The target is a DUF4326 domain-containing protein from Brachybacterium, possibly a single domain of it. Its site combines a helical surface, neighbouring strands and acidic loops. The binder is an antibody Fv with a heavy chain (HC) and a light chain (LC). Every structure and effect here is predicted, and none is measured.

Target sequence: MSPKRIRQRRTKGWRKPEGAVSVTRATKRGNHYRIVPVGRGYAVKDHHDEDWGRYPTIREARARAVQLYRVDVTDIDQGDIPQIQQELAGKDLMCWCPLDQPCHADVLLELANGADS

Starting binder: VH: EVKLLESGPGLVAPSESLSITCTISGFSITEFGVSWIRQPPGKGLEWLGVIWRKGSTEFNSLFKSRLSITRDNSKSQVFLEMDSLQTDDTAMYYCAKYPTSLGFEYWGQGTSVTVSS VL: EIVMTQSPKFMSTSIGDRVNITCKATQNITYLLTWYQQKPGQSPQALIFLIDLLRTGVPARFTGSGSGTDFTLTINNVKSEDLADYFCLQTRSLPWTFGSGTKLEIK

The two are predicted to dock like this:
């Protein structure tokens, strides 16, 4: 089976699937570009609290945060593609994001399993 | 506050070599790379090369045989050396903080180099 | 090497006008395009990252658009301080290459 993204849950009785890896913000591979409500919209902020854009919808803000994550992890000097492949190839990845929303775990699945781009 | 400042010779005779120093504050040159870029008078910008955070270098192939980039981490300085200058090497020379694939956000003010007999 | 071709090379415009500057890449660079402004006697300053993400402090009258190989910088409501050269930069592949440049004059 191809590796997939799994929605991590907090509900009673939910268990981590065997062999799946959490990539939530609390982990090494978390997305440090976070979504912050501002007025009627959303800001994308980094871990230095710098503003990387404001968006009317959470989907748009998530898409930007994922794009910035991709730029960071694919950077020629700061990036980490070989290590991502070593650690995550063939593994299902878990994050809290709904499966129909943009998520950095999809970037990690792509990079870890040999997709170019 | 990120600052980069170039210091160079101003005037260089043809066939001689050029040495420019970039002095940096506001970031560590062991955490981020530094690029060299030049701009001939009235013309566009040319990327010359980069020294990566770990100290390795990459050069634009058009200049590779004539370029050397080194650094002194204790002084927070990066050095550009270029050999066999000709009059068409006359340009403004800039150092810039390595682009995190976002492009060059921080530039020095530049130093003018004229190659003339 | 990816060649970045800008047009126009020169543009003369009036305060309040809308200006479009285009940048075309010889290969798909996805979204790895940055726009720069260089005022006379100054070093380049980043305006827009990743096609359309305004750098903090850049006026909202600057916008970016495009994808793949064709990109546009739009300046709405041109002001006298917009007199500058404008460049794109691709950072998809080494060597990193700048566009040929556009000189904007204000009448």
């Amino acid at each position: 089976m191809s590796p997939k993204r799994i929605r991590q849950r907090r509900t009673k009785g939910w268990r981590k699937p065997e062999g799946a890896v959490s990539v939530t913000r609390a982990t090494k591979r978390g997305n440090h570009y976070r979504i912050v409500p501002v007025g009627r919209g959303y800001a994308v902020k980094d871990h230095h609290d710098e503003d990387w854009g404001r968006y009317p919808t959470i989907r748009e803000a998530r898409a930007r945060a994922v794009q910035l994550y991709r730029v960071d992890v694919t950077d020629i000097d700061q990036g980490d593609i070989p290590q991502i492949q070593q650690e995550l190839a063939g593994k299902d990845l878990m994050c809290w994001c709904p499966l129909d929303q943009p998520c950095h775990a999809d970037v990690l699945l792509e990079l870890a399993n040999g997709a170019d781009s | 506050e990120v600052k980069l400042l170039e210091s160079g010779p101003g005037l260089v005779a043809p066939s001689e070599s050029l040495s420019i120093t970039c002095t940096i504050s506001g970031f560590s040159i062991t955490e981020f790379g530094v690029s060299w870029i030049r701009q001939p008078p009235g013309k566009g910008l040319e990327w010359l090369g980069v020294i990566w955070r770990k100290g390795s270098t990459e050069f634009n192939s058009l200049f590779k045989s004539r370029l050397s980039i080194t650094r002194d981490n204790s002084k927070s300085q990066v050095f550009l050396e270029m050999d066999s200058l000709q009059t068409d090497d006359t340009a403004m020379y800039y150092c810039a903080k390595y682009p995190t694939s976002l492009g060059f956000e921080y530039w020095g003010q530049g130093t003018s180099v004229t190659v003339s007999s | 090497e990816i060649v970045m071709t800008q047009s126009p090379k020169f543009m003369s415009t009036s305060i309040g006008d809308r200006v479009n500057i285009t940048c075309k890449a010889t290969q798909n660079i996805t979204y790895l395009l940055t726009w720069y402004q260089q005022k006379p006697g100054q070093s380049p300053q980043a305006l827009i990252f990743l096609i359309d993400l305004l750098r903090t402090g850049v006026p909202a009258r600057f916008t970016g658009s495009g994808s793949g190989t064709d990109f546009t910088l739009t300046i709405n409501n041109v002001k006298s301080e917009d007199l500058a050269d404008y460049f794109c930069l691709q950072t998809r592949s080494l060597p990193w290459t700048f566009g040929s440049g556009t000189k904007l004059e204000i009448k």

Numbering runs sequentially along each chain, and residues without HC or LC belong to the target. The site includes helical R64, Q67, L68 and V71, strand residue W52, and the loop from D75 to Q78. Each mutant is compared with the parent, the best design so far.

## HC W52L and LC Y31D

Does the HC W52L, LC Y31D mutant gain or lose affinity? It gains predicted affinity and becomes the parent.

In CDR-H2, the smaller leucine keeps tryptophan's contact with D77 but gives up I76, which LC W96 now meets. HC F32 eases away from Q78. In CDR-L1, aspartate hydrogen-bonds to Q67, where tyrosine simply rested against it. A carboxylate is a good partner for glutamine's amide, though either substitution could supply the gain.

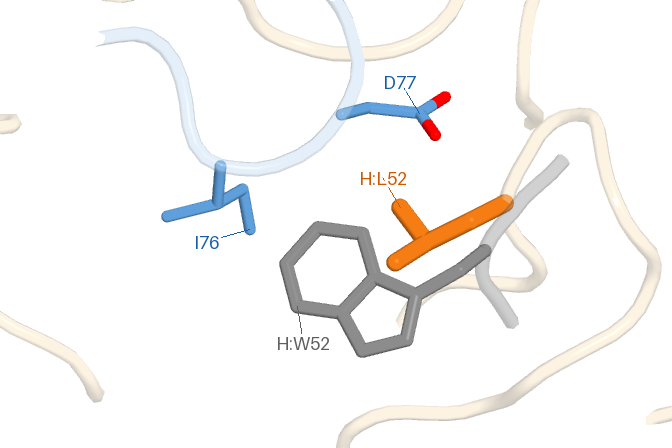
HC W52L beside I76 and D77, with the old side chain gray, the new one orange and target residues blue. Only one of the repeated predictions is pictured each time, with dashes for its possible hydrogen bonds; some don't hold up in repeat predictions, and the text doesn't count them.

## HC S101A and LC D52E

Should I expect HC S101A with LC D52E to leave binding intact? No, predicted binding becomes far worse.

LC E52 preserves the CDR-L2 salt bridge to R64. However, HC residue 101 in CDR-H3 loses its backbone hydrogen bond to D75 and only grazes W52, L68 and V71, while LC L50 leaves Q67 and V71. Alanine can still make backbone bonds, so this suggests a shifted pose, perhaps to accommodate the longer glutamate.

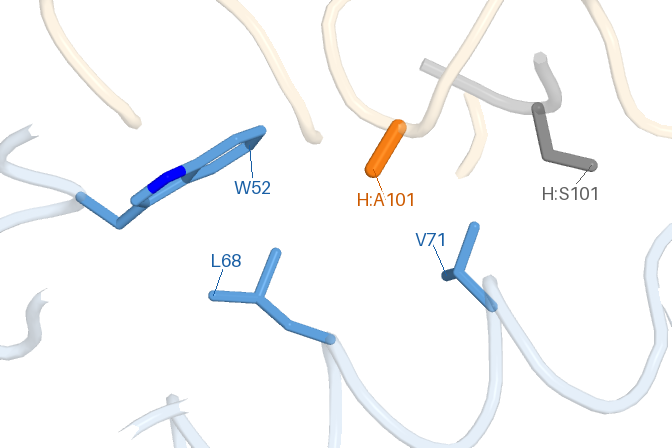
HC S101A near W52, L68 and V71, with the old binder laid onto the new pose.

## HC Y98F and LC L53V

Does HC Y98F with LC L53V hurt binding? Yes, it hurts modelled binding.

In CDR-H3, HC Y98 only brushes D75 in the parent, whereas phenylalanine lies against I76 and D77. LC V53 retains leucine's contacts with W52 and R64, but LC L50 loses V71. Removing a hydroxyl beside an acidic loop or shortening a hydrophobic side chain could each explain the cost.

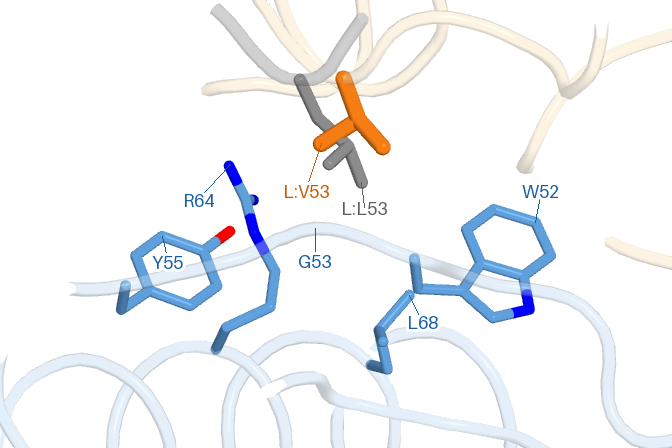
LC L53V among W52, G53, Y55, R64 and L68.

## HC R53V and HC Y98F

Would HC R53V with HC Y98F tighten or loosen the grip? Loosen it greatly, by prediction.

HC R53 in CDR-H2 holds D77 through a salt bridge and hydrogen bonds, including one to the target backbone. Valine keeps only nonpolar contact and the bond from its own backbone. HC F98 again meets I76 and D77. Losing the charge partner of D77 probably contributes substantially.

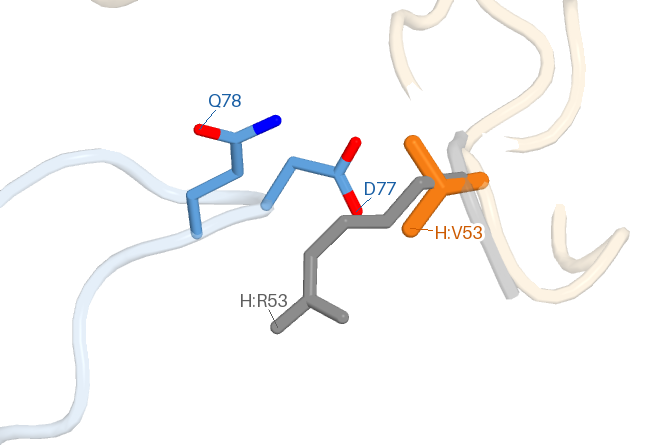
HC R53V beside D77 and Q78.

## HC L102N and LC L50R

Do HC L102N and LC L50R make a better binder? No, a far worse one in the model.

In the parent, HC L102 in CDR-H3 covers W52, L68 and V71, while LC L50 in CDR-L2 touches Q67 and V71. The mutant cannot be placed reliably, so its contacts are unknown. Polar groups plausibly suit this hydrophobic patch poorly, and arginine also brings positive charge near R64.

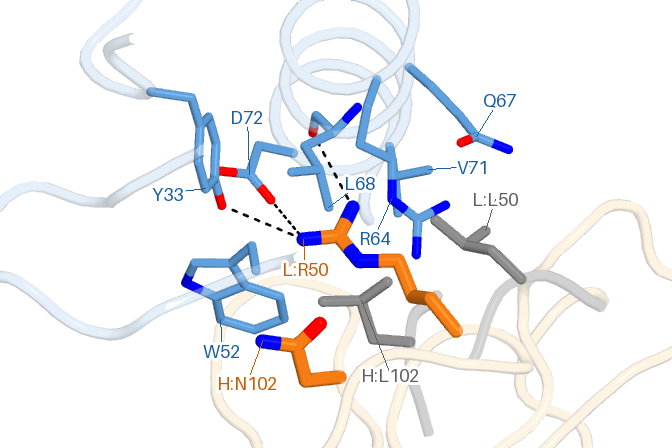
LC L50R and HC L102N around W52, R64, Q67, L68 and V71.

## HC F32L and HC R53L

What is the verdict on HC F32L with HC R53L: tighter, looser or the same? Looser, as computed.

In CDR-H1, leucine skims D77 and Q78, little different from phenylalanine's faint touch on Q78. HC L53 keeps its backbone bond and contact with D77, but forfeits arginine's salt bridge and side-chain hydrogen bonding. The missing charge is the likelier cause.

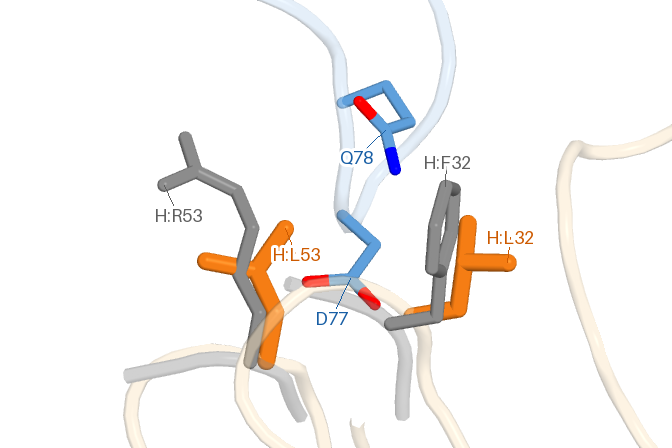
HC R53L and HC F32L near D77 and Q78.

## HC F32Y and HC L102V

Does the HC F32Y, HC L102V mutant gain or lose affinity? Neither; predicted affinity is roughly conserved, and the parent stays.

HC Y32, now carrying a hydroxyl, hydrogen-bonds to H48. HC V102 keeps W52 and V71 but loses L68, which LC L50 picks up, and HC T100 meets D72. A smaller aliphatic residue seems tolerable at HC 102, although the new contacts may mask a cost.

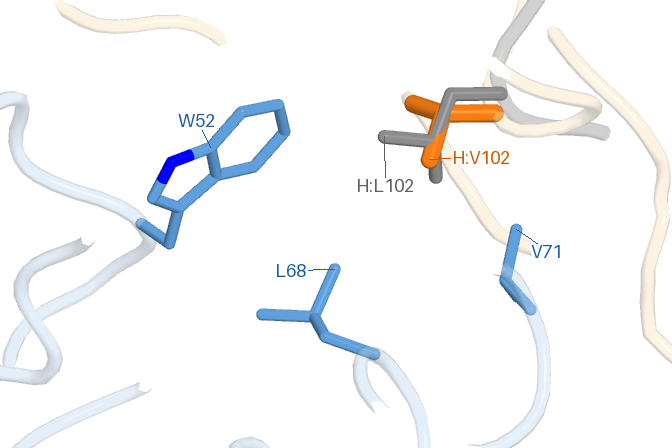
HC L102V against W52, L68 and V71.

## HC G33N and LC L50E

Should I expect HC G33N with LC L50E to change binding? Yes, much for the worse in the prediction.

No trustworthy pose emerges. In the parent, HC G33 in CDR-H1 lies just within reach of D77, so asparagine might crowd that loop. Glutamate at LC 50 replaces leucine's contact with Q67 and V71 with a charge that would be costly to bury. Both explanations remain tentative.

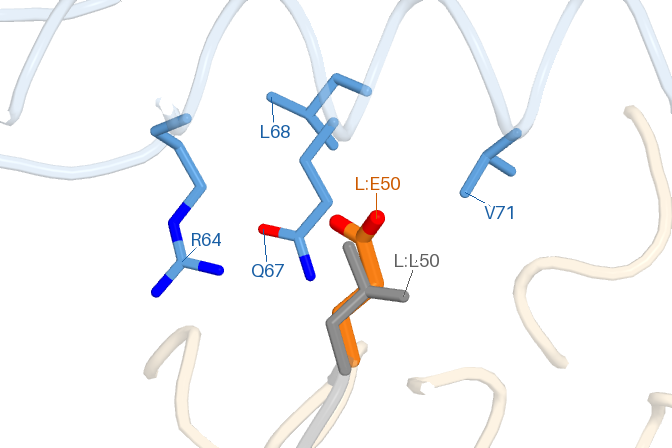
LC L50E near R64, Q67, L68 and V71, with the mutant laid onto the parent's pose.

## HC S101T and LC L32I

Does HC S101T with LC L32I hurt binding? Yes, it is expected to weaken it.

HC T101 leans on V71 and loses the backbone hydrogen bond that serine makes to D75. In CDR-L1, isoleucine touches V71 as lightly as leucine does. Threonine's branched side chain may displace CDR-H3, and renewed contact between HC F32 and Q78 does not compensate.

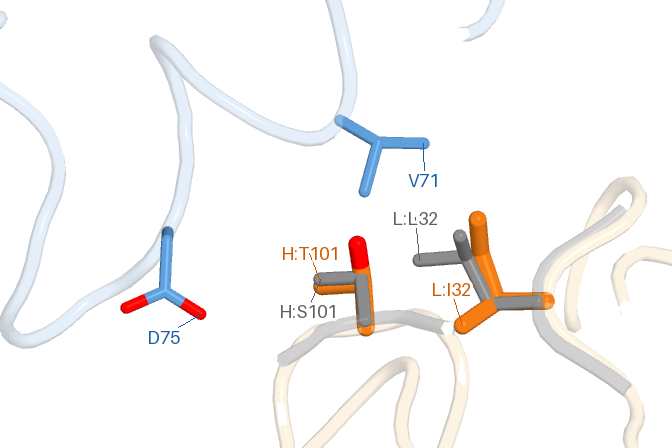
HC S101T and LC L32I near V71 and D75.

## HC R53H and LC L50S

Would HC R53H with LC L50S tighten or loosen the grip? Loosen it sharply, according to the model.

HC H53 still hydrogen-bonds to D77, but histidine is mostly neutral and the salt bridge disappears. LC S50 hydrogen-bonds to R64 and Q67 while abandoning V71. These polar contacts apparently cannot replace a charge pair and hydrophobic cover together.

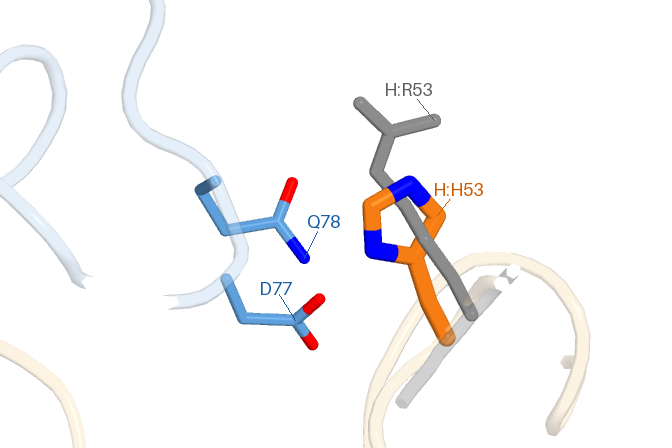
HC R53H beside D77 and Q78.

## LC L50V and LC L53A

Do LC L50V and LC L53A make a better binder? No, the predicted binder is far worse.

Both CDR-L2 side chains shrink. LC V50 meets R64 instead of Q67 and V71, while LC A53 keeps W52 but loses R64. Elsewhere, LC L32 reaches V71, and E50 gains a salt bridge from LC R55 and a hydrogen bond from LC T56. Those additions seem insufficient to offset the thinner packing against the helix.

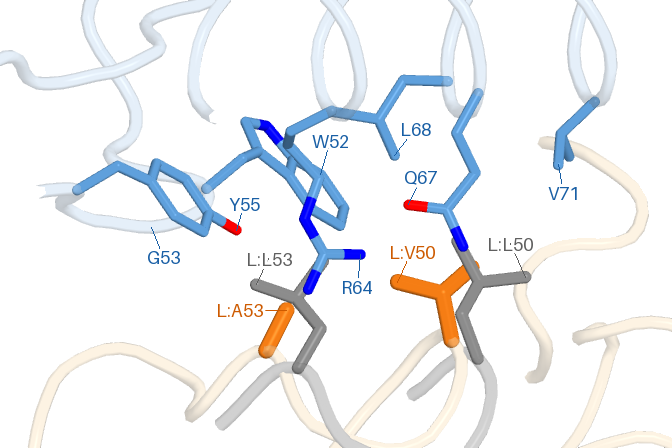
LC L50V and LC L53A near W52, R64, Q67, L68 and V71.

## HC P99L and HC S101A

What is the verdict on HC P99L with HC S101A: tighter, looser or the same? Tighter by prediction, and this mutant becomes the parent.

HC P99 only grazes D75, and leucine is equally marginal against W52 and Q78. HC A101 retains the backbone bond to D75, so serine's hydroxyl is dispensable here and alanine need not break that bond. These contacts do not explain the gain, though removing proline may let CDR-H3 settle more favourably.

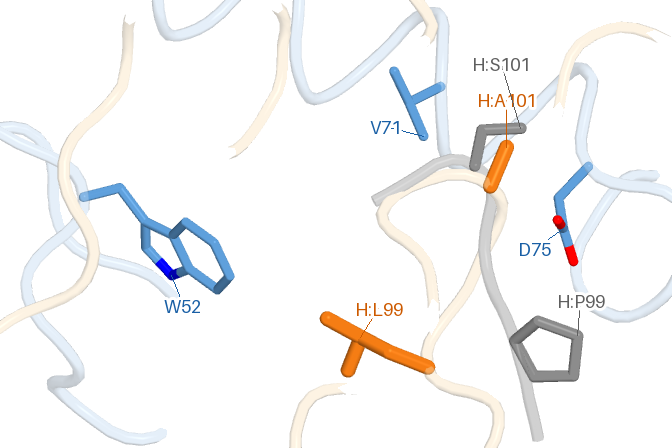
HC S101A and HC P99L near W52, V71 and D75.

## HC L52G and LC L50F

Does the HC L52G, LC L50F mutant gain or lose affinity? It loses a great deal of predicted affinity.

Glycine at HC 52 leaves I76 and D77, both covered by leucine in this parent, nearly untouched. Its neighbour HC R53 gains contact with Q78 but loses the D77 salt bridge, and LC T56 loses a hydrogen bond to the D51 backbone. LC F50 meets Q67, L68 and V71 just as leucine does. A loosened CDR-H2 is a plausible cause, though the bulkier ring may also contribute.

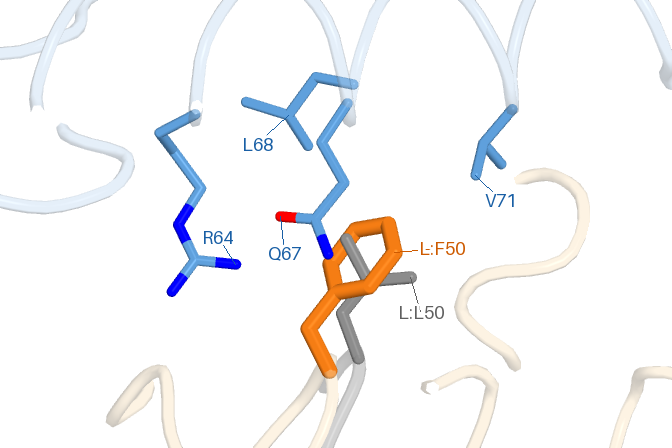
LC L50F against R64, Q67, L68 and V71.

## HC L99R and HC L102Y

Should I expect HC L99R with HC L102Y to leave binding intact? No, computed binding changes for the worse.

HC R99 goes beyond leucine's faint contacts, forming salt bridges with D46 and E50 and lying against W52. HC Y102 keeps W52 but loses L68 and V71. Tyrosine may fit the aliphatic patch poorly enough to outweigh the new charge pairs.

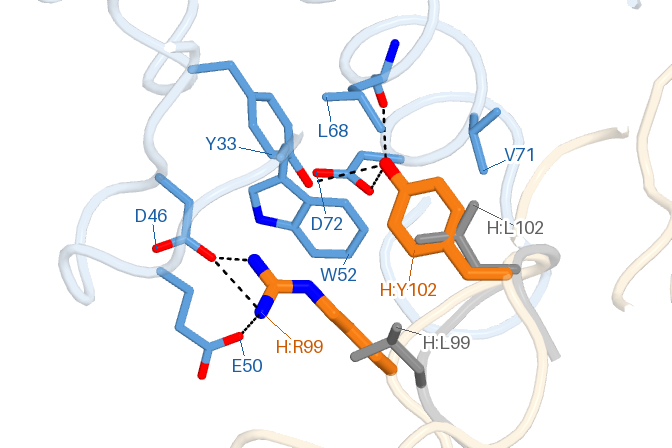
HC L102Y and HC L99R near D46, E50, W52, L68 and V71.

## The best design and its interface

The best design carries HC W52L, HC P99L, HC S101A and LC Y31D. Its predicted binding is far better than that of the starting binder, and its interface is modelled with confidence.

Final binder: VH: EVKLLESGPGLVAPSESLSITCTISGFSITEFGVSWIRQPPGKGLEWLGVILRKGSTEFNSLFKSRLSITRDNSKSQVFLEMDSLQTDDTAMYYCAKYLTALGFEYWGQGTSVTVSS VL: EIVMTQSPKFMSTSIGDRVNITCKATQNITDLLTWYQQKPGQSPQALIFLIDLLRTGVPARFTGSGSGTDFTLTINNVKSEDLADYFCLQTRSLPWTFGSGTKLEIK

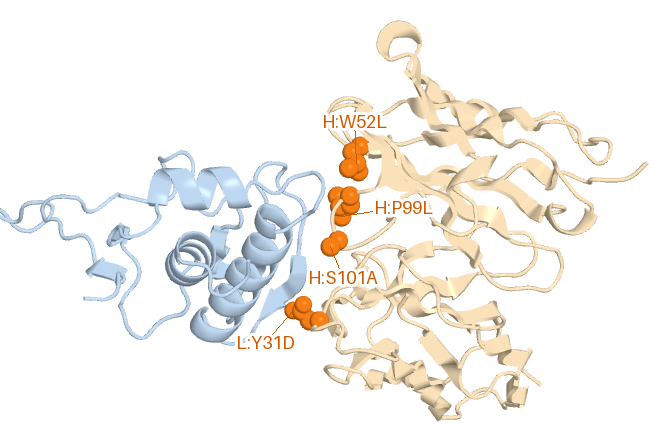
The final complex, with the target pale blue, the binder pale orange and side chains that differ from the start as orange spheres.

Because substitutions come in pairs, preferences at single positions are inferences. At the acidic loop, the predictions favor arginine at HC 53 to pair with D77, leucine at HC 52 against I76 and D77, and tyrosine at HC 98 to hydrogen-bond with D75. A small residue at HC 101 lets the backbone bond to D75 too, with alanine doing well alongside HC L99.

Over W52, L68 and V71, they favor medium aliphatic side chains: leucine at LC 50 and LC 53, and leucine or possibly valine at HC 102. Beside this patch, aspartates at LC 31 and LC 52 suit Q67 and R64, respectively.

The predictions argue against removing the charge at HC 53, stripping the side chain from HC 52, shrinking the CDR-L2 leucines, or trading hydrophobic cover of the helix for polar contacts.